# Substitutions in an antibody Fv against Cmr5

The target was the bacterial CRISPR type III-B/RAMP module-associated protein Cmr5.

Target sequence: MAEKAKHIEQERAEWALKTIRTLKETKDANKKELLSHIRKLPSHIQSSGLAQTLLFYDGKQKRLATELARHLDLLKGNQGNTADAVKELVKSAENVRRKTRDALSAAQWLKRFAEVELEAGDQKQQGAD

Starting heavy (HC) and light (LC) chains, each numbered sequentially: VH: EVQLVESGGGLVQPGGSLRLSCAASEFDINDDSMSWVRQAPGKGLEWVSVIGIFGNTYYADSVKGRFTISRDSSKNTLYLQMNSLRAEDTAVYYCARYDSSFDEFYWGQGTLVTVSS VL: DIQMTQPPSPLFASVGDRVTITCRASQSIGNRLAWYQQKPGKAPKLLIYKADNLDSGVPSRFSGSGSETEFTLTISSLQPDDFATYYCQQHMYYPWTFGQGTKVEIK

Backbone model:
Amino acid sequence: MAEKAKHIEQERAEWALKTIRTLKETKDANKKELLSHIRKLPSHIQSSGLAQTLLFYDGKQKRLATELARHLDLLKGNQGNTADAVKELVKSAENVRRKTRDALSAAQWLKRFAEVELEAGDQKQQGAD
Amino acid sequence: EVQLVESGGGLVQPGGSLRLSCAASEFDINDDSMSWVRQAPGKGLEWVSVIGIFGNTYYADSVKGRFTISRDSSKNTLYLQMNSLRAEDTAVYYCARYDSSFDEFYWGQGTLVTVSS
Amino acid sequence: DIQMTQPPSPLFASVGDRVTITCRASQSIGNRLAWYQQKPGKAPKLLIYKADNLDSGVPSRFSGSGSETEFTLTISSLQPDDFATYYCQQHMYYPWTFGQGTKVEIK
């Protein structure tokens, strides 16, 4: 009998690692600033709510905000912006609650991988030249 | 554009072994889940195996213990080692990429494996 | 394993028809549902991902809908190029499973 894995948290973890690697490789990325913003992301969602967090991060880490919104099914494909994602989010109170819970879980994975992938990169950058 | 090119198929006797390769371009195979899917002649698609971003592997019951999925990061290549082959393993084998950013799948062209006396 | 059930083949249709193919999952898979088109001798071609997202380059006459356990692929006006076999696939749980396929044939 095949052993079935519970895939929701595995899916979030895989998405998070790929997202961190993508952001790390973005041209002109400030890895120290990115790490700082991602470390604060779970607490920002918890204290300010998902909608405010998406809008705030649109100004600070736009690609991170849109990748998170897409992962939460608040955007379709490459279409739409953070305002569109918030419009989709607030269609019902249940949607806000579900997506905020999902977002917090995803943000915890992002933080875990950011600390592994970006902190090590910072140390290596300091040693160059 | 993403390309996946399978190779290594052919005619093999029951009980034999064969290794399939899937060369990837335009992306790093370590950043996505990679899978093998097969299609027996005149039949539907059947999932065979997947290797996740973390190196975790899963297999269909029909191939568990006989097939091994792996990848070589230096060659950006996915493998399927097939041992103890049976006639029922005769199929076109496709390599597939799962892009978790969009939850999309990309497919190679397939390679034919024929297991016959 | 999650069973994916499609209508039996063949599904007969004429050019210009609205064609609807359903897919039922044996348990909830959220929106982790893809639709593929396959022609003889070719690899499957992705049409729809995440239940209702049209893949790049796919004609707009194709659309997807549904969530959880009930999903639908719709071809608004069947074209000659659309005679093919269509598969649904879930990827929420391992093993990733496919429907048995629905072949759309000329009436």
């Amino acid at each position: 009998m095949a052993e079935k894995a519970k895939h929701i948290e595995q899916e979030r973890a895989e998405w998070a690692l790929k997202t961190i690697r993508t952001l790390k490789e973005t041209k002109d990325a400030n890895k120290k600033e990115l790490l700082s913003h991602i470390r604060k992301l779970p607490s920002h969602i918890q204290s300010s709510g998902l909608a405010q967090t998406l809008l705030f991060y649109d100004g600070k880490q736009k690609r991170l905000a849109t990748e998170l919104a897409r992962h939460l099914d608040l955007l379709k494909g490459n279409q739409g912006n953070t305002a569109d994602a918030v419009k989709e989010l607030v269609k019902s109170a249940e949607n806000v609650r579900r997506k905020t819970r999902d977002a917090l879980s995803a943000a915890q994975w992002l933080k875990r991988f950011a600390e592994v992938e970006l902190e090590a990169g910072d140390q290596k950058q300091q040693g160059a030249d | 554009e993403v390309q996946l090119v399978e190779s290594g198929g052919g005619l093999v006797q029951p009980g034999g072994s064969l290794r399939l390769s899937c060369a990837a371009s335009e992306f790093d195979i370590n950043d996505d889940s990679m899978s093998w899917v097969r299609q027996a002649p005149g039949k539907g698609l059947e999932w065979v195996s997947v290797i996740g971003i973390f190196g975790n592997t899963y297999y269909a019951d029909s191939v568990k213990g006989r097939f091994t999925i792996s990848r070589d990061s230096s060659k950006n290549t996915l493998y399927l080692q097939m041992n103890s082959l049976r006639a029922e393993d005769t199929a076109v084998y496709y390599c597939a990429r799962y892009d978790s950013s969009f939850d999309e799948f990309y497919w190679g062209q397939g390679t034919l494996v024929t297991v016959s006396s | 394993d999650i069973q994916m059930t499609q209508p039996p083949s063949p599904l007969f249709a004429s050019v210009g028809d609205r064609v609807t193919i359903t897919c039922r999952a044996s348990q909830s898979i959220g929106n982790r549902l893809a639709w593929y088109q396959q022609k003889p001798g070719k690899a499957p071609k992705l049409l729809i991902y995440k239940a209702d997202n049209l893949d790049s380059g796919v004609p707009s006459r194709f659309s997807g809908s549904g969530s959880e356990t009930e999903f639908t692929l719709t071809i608004s006006s069947l074209q000659p190029d659309d005679f093919a076999t269509y598969y649904c696939q879930q990827h929420m749980y391992y093993p990733w499973t496919f429907g048995q396929g629905t072949k759309v044939e000329i009436k």

Nothing was assayed, so every structure and binding effect here is a computed prediction.

## HC Phe102Trp, LC Tyr94Leu

The first design changed HC phenylalanine 102 to tryptophan and LC tyrosine 94 to leucine, and predicted binding was greatly impaired. HC Phe102, in CDR-H3, had rested against target Arg70, Gly77 and Asn78, while LC Tyr94 only grazed the target. No reliable complex emerged to show which substitution was responsible, and both were dropped.

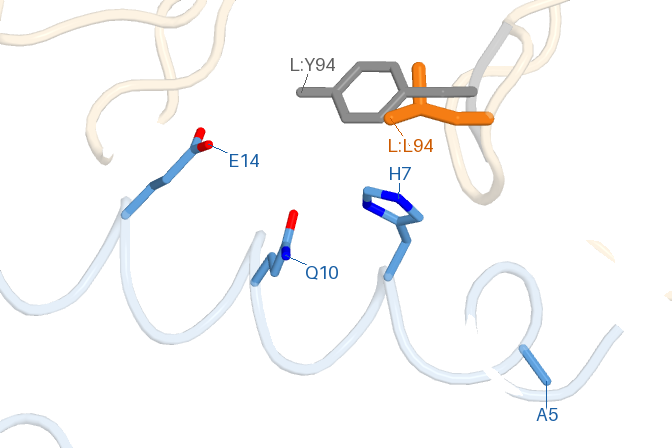
LC tyrosine 94 (gray) to leucine (orange), with target Ala5, His7, Gln10 and Glu14 in blue. Dashes in these pictures mark polar contacts in a single prediction; only those that persist from model to model count as bonds in the text.

## HC Asp28Asn, LC Tyr93Phe

Given HC aspartate 28 to asparagine and LC tyrosine 93 to phenylalanine, predicted binding rose. HC position 28 made no lasting contact either way. In CDR-L3, LC Phe93 kept the contact with target His7 and added Lys4, whose aliphatic stem may suit a ring without a hydroxyl. LC Ser28 also gained a hydrogen bond to that lysine. This became the parent sequence.

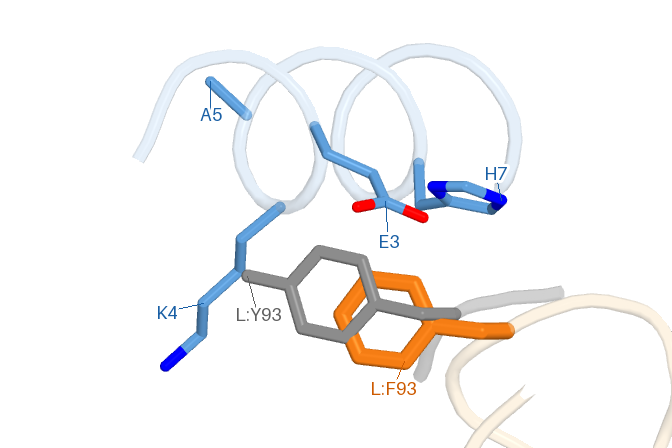
LC tyrosine 93 to phenylalanine, with target Glu3, Lys4 and His7.

## HC Asp31Asn, HC Ser101Phe

With HC aspartate 31 to asparagine and HC serine 101 to phenylalanine, the modelled hold was about unchanged. HC Asn31 traded a salt bridge to target Arg21 for a hydrogen bond. HC Phe101 spread across target Lys18, Thr19, Thr22, Arg63 and Glu67, but neighboring HC Phe102 lost Arg70 and Asn78, perhaps cancelling the gain. Neither substitution was kept.

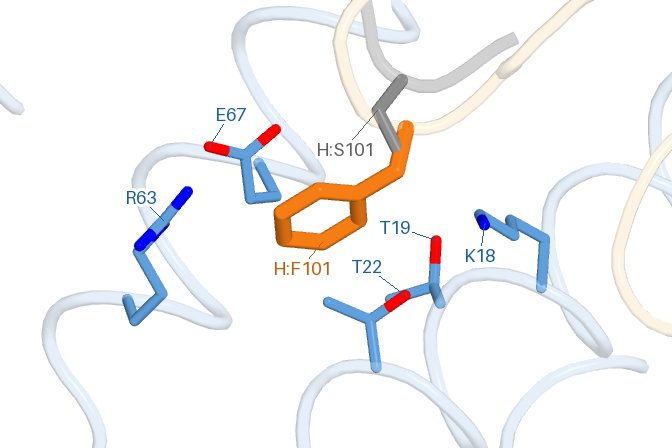
HC serine 101 to phenylalanine, with target Lys18, Thr19, Thr22, Arg63 and Glu67.

## HC Asn56Tyr, LC Asp52Arg

Computed affinity following HC asparagine 56 to tyrosine and LC aspartate 52 to arginine turned out lower. HC position 56 remained peripheral. LC Asp52 had formed a salt bridge with target Lys76, which the positive arginine could not replace, a plausible cause of the decline. The parent sequence stood.

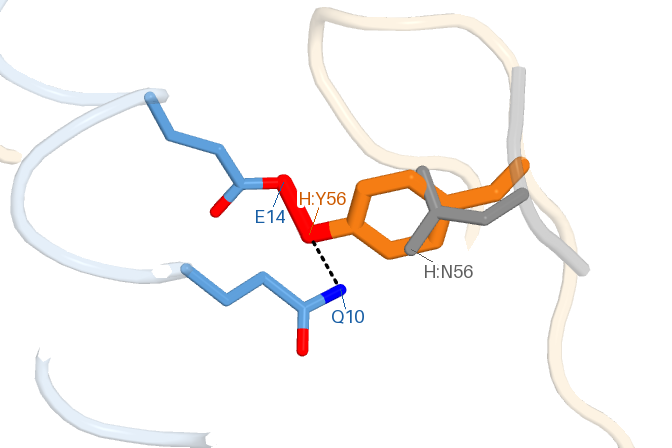
HC asparagine 56 to tyrosine, with target Gln10 and Glu14.

## HC Asp31Leu, HC Asp99Gln

Changing HC aspartate 31 to leucine and HC aspartate 99 to glutamine impaired predicted binding. The salt bridges to target Arg21 and Lys18 both disappeared: the leucine merely leaned on Arg21, and the glutamine found no steady partner. This basic patch probably needed more polar pairing, and the design was discarded.

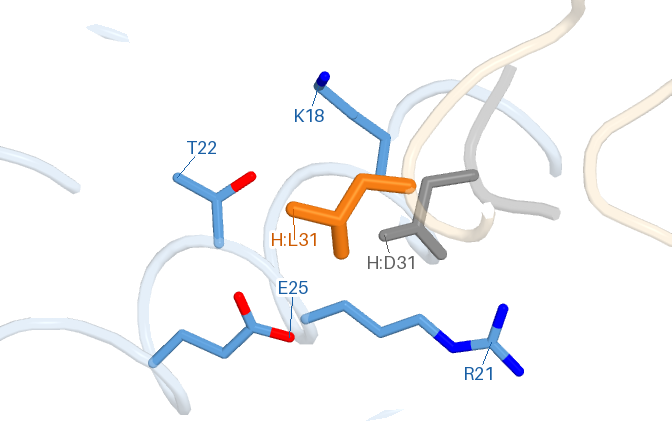
HC aspartate 31 to leucine, with target Lys18, Arg21 and Glu25.

## HC Phe102Tyr, LC Met92Leu

Predicted binding, given HC phenylalanine 102 to tyrosine and LC methionine 92 to leucine, went up. The tyrosine preserved contact with target Arg70 and Asn78. LC Leu92 added target His7 to the methionine's Lys4 and Ile8, suggesting that a branched hydrophobe fitted this helix more snugly. Both entered the parent sequence.

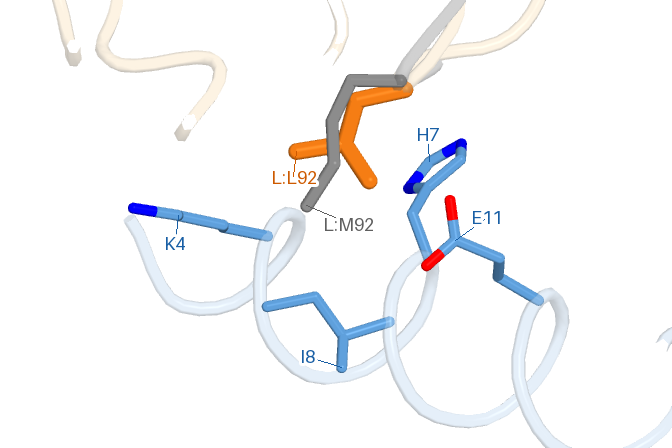
LC methionine 92 to leucine, with target Lys4, His7 and Ile8.

## HC Ile53His, LC Tyr49Leu

With HC isoleucine 53 to histidine and LC tyrosine 49 to leucine, the predicted hold loosened sharply. HC Ile53, in CDR-H2, had nestled against target Glu14, Leu17 and Lys18, and framework LC Tyr49 had hydrogen-bonded to the target's Gly77 backbone. Either loss could have mattered, since the complex could not be placed with confidence. Neither was retained.

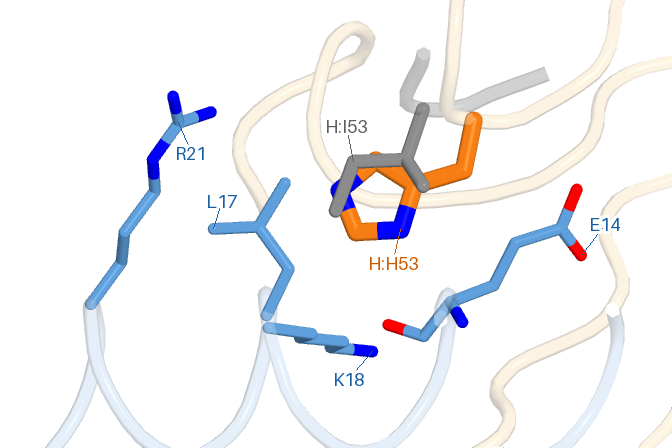
HC isoleucine 53 to histidine, with target Glu14, Leu17 and Lys18.

## HC Ile53Phe, LC Phe93Asn

Modelled affinity after HC isoleucine 53 to phenylalanine and LC phenylalanine 93 to asparagine was far lower. Again there was no dependable structure. A ring may have fitted the isoleucine's site poorly, and asparagine offered little to replace LC Phe93 against target Glu3, Lys4 and His7. The parent sequence stayed.

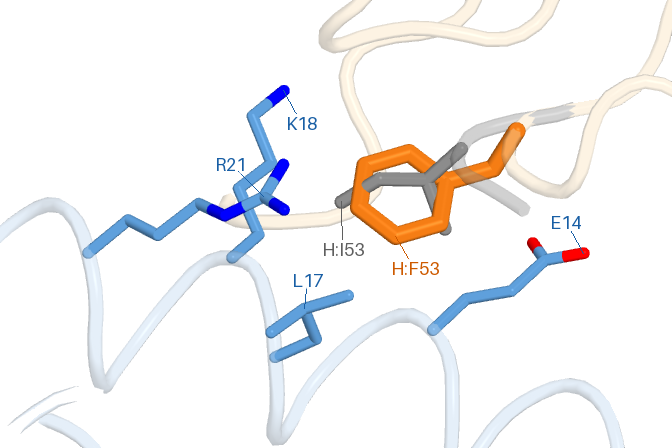
HC isoleucine 53 to phenylalanine, with target Glu14, Leu17 and Lys18.

## HC Asp31Asn, HC Ser100His

The next design changed HC aspartate 31 to asparagine and HC serine 100 to histidine, and predicted binding was enhanced. HC Asn31, in CDR-H1, hydrogen-bonded to both target Arg21 and Glu25, as an amide can donate and accept. HC His100 lay against target Glu14 and Lys18, where serine had hardly reached the surface. Their separate contributions were unresolved, and both joined the parent sequence.

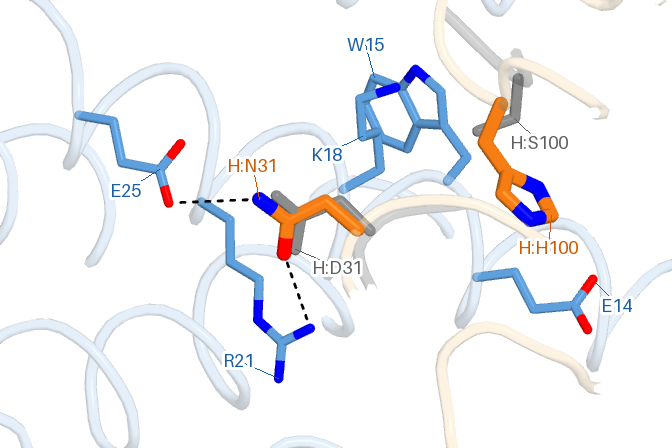
HC aspartate 31 to asparagine and HC serine 100 to histidine, with target Glu14, Lys18, Arg21 and Glu25.

## HC Ile53His, HC Tyr102Glu

Given HC isoleucine 53 to histidine and HC tyrosine 102 to glutamate, computed binding dropped steeply. The antibody docked differently, with HC His53 over target Ile8 and Glu11, away from Leu17. HC Glu102 kept none of the tyrosine's contacts with target Arg70, Gly77 and Asn78. The design was set aside.

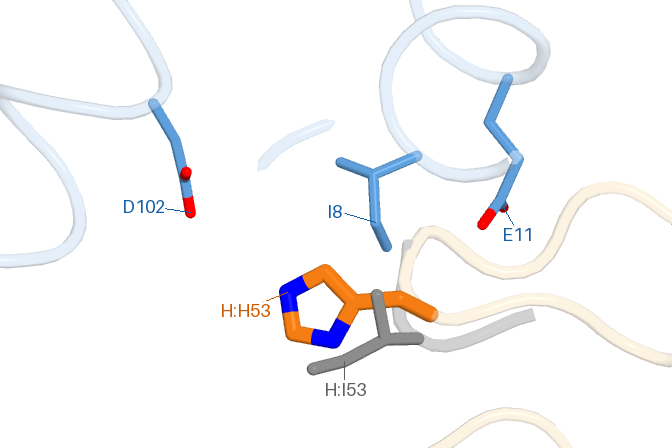
HC isoleucine 53 to histidine, with the old binder laid onto the new pose beside target Ile8 and Glu11.

## HC Tyr102Arg, LC Tyr49Ile

With HC tyrosine 102 to arginine and LC tyrosine 49 to isoleucine, the expected hold stayed much the same. The arginine only brushed target Asn78, and LC position 49 lost what was by then a faint contact with Gly77. The contacts did not explain why losing the HC ring cost so little. The parent sequence was retained.

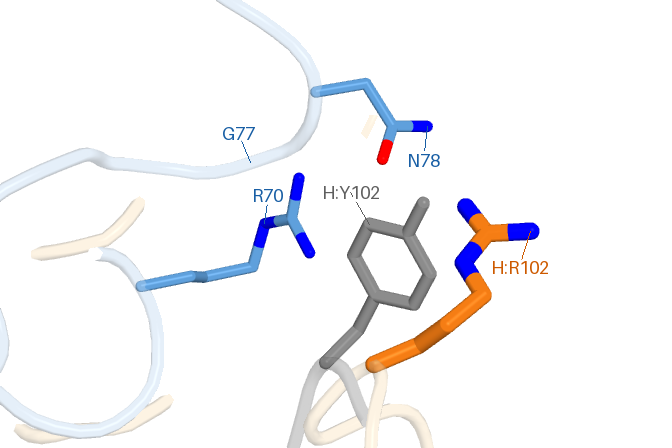
HC tyrosine 102 to arginine, with target Arg70, Gly77 and Asn78.

## HC Asp99Asn, HC Tyr102Phe

Predicted affinity following HC aspartate 99 to asparagine and HC tyrosine 102 to phenylalanine was essentially unchanged. The salt bridge to target Lys18 and the hydrogen bond to Asn78 vanished, though the ring stayed seated. HC Asp32, which also paired with Lys18, may have sufficed. Neither substitution was adopted.

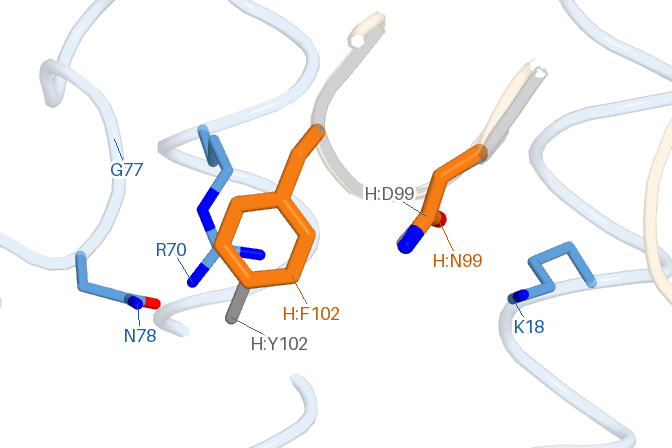
HC aspartate 99 to asparagine and HC tyrosine 102 to phenylalanine, with target Lys18, Arg70, Gly77 and Asn78.

## HC Arg97Tyr, LC Tyr94Asp

Changing HC arginine 97 to tyrosine and LC tyrosine 94 to aspartate severely impaired modelled binding. The HC substitution removed a positive charge near target Lys18, but the LC one replaced a hydrogen bond to target Glu14 with a likely repulsion. The antibody shifted, and LC Ser28 and Glu68 lost their grip on target Lys4. The pair was dropped.

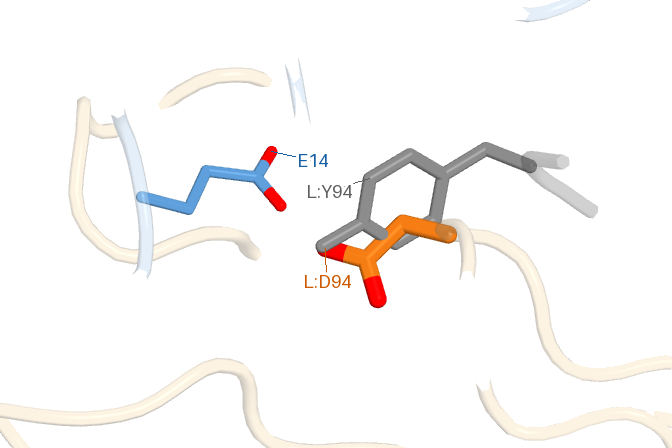
LC tyrosine 94 to aspartate, with the old binder laid onto the new pose beside target Glu14.

## HC Asn56Arg, HC His100Leu

Predicted binding, given HC asparagine 56 to arginine and HC histidine 100 to leucine, stayed level. The arginine found no stable partner. The leucine covered target Glu14 and Lys18 as histidine had, suggesting that bulk mattered more there than polarity. The parent sequence stood.

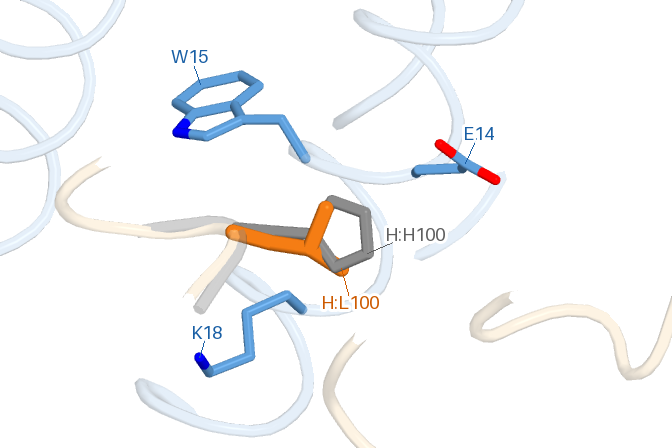
HC histidine 100 to leucine, with target Glu14, Trp15 and Lys18.

## The resulting sequence

The best design carried HC Asn28, Asn31, His100 and Tyr102 with LC Leu92 and Phe93. It was predicted, with a confident interface, to bind far better than the starting antibody.

Final sequence: VH: EVQLVESGGGLVQPGGSLRLSCAASEFNINNDSMSWVRQAPGKGLEWVSVIGIFGNTYYADSVKGRFTISRDSSKNTLYLQMNSLRAEDTAVYYCARYDHSYDEFYWGQGTLVTVSS VL: DIQMTQPPSPLFASVGDRVTITCRASQSIGNRLAWYQQKPGKAPKLLIYKADNLDSGVPSRFSGSGSETEFTLTISSLQPDDFATYYCQQHLFYPWTFGQGTKVEIK

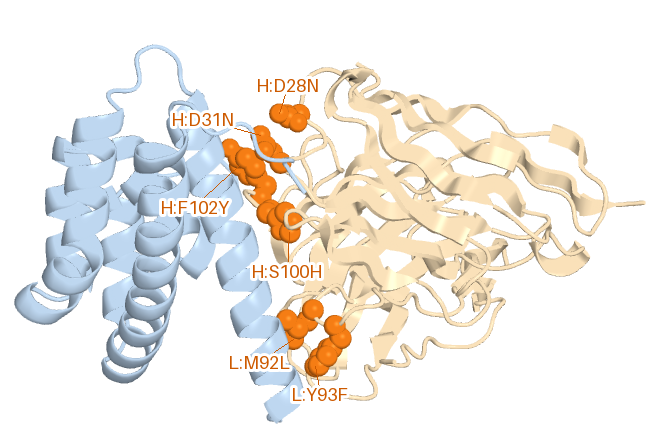
The whole final complex, with the target pale blue, the binder pale orange and substituted side chains as orange spheres.

## What Cmr5 wants from a binder

The predictions favored hydrophobes on the target's first helix: LC Leu92 and Phe93 around Lys4, His7 and Ile8, and HC Ile53 and Phe54 around Glu14 and Leu17. They also favored polar partners for its charges: HC Asn31 between Arg21 and Glu25, HC Asp32 at Lys18, LC Arg32 at Glu11 and LC Tyr94 at Glu14. Histidine or leucine suited HC position 100. Tyrosine or phenylalanine covered the target's Arg70 to Asn78 region from HC position 102, although arginine was tolerated.

Because substitutions came in pairs, the warnings are inferences. The predictions disfavored rings at HC position 53, replacing LC Tyr94, tryptophan or glutamate at HC position 102, a positive charge facing target Lys76, and removing HC Asp31 and Asp99 together.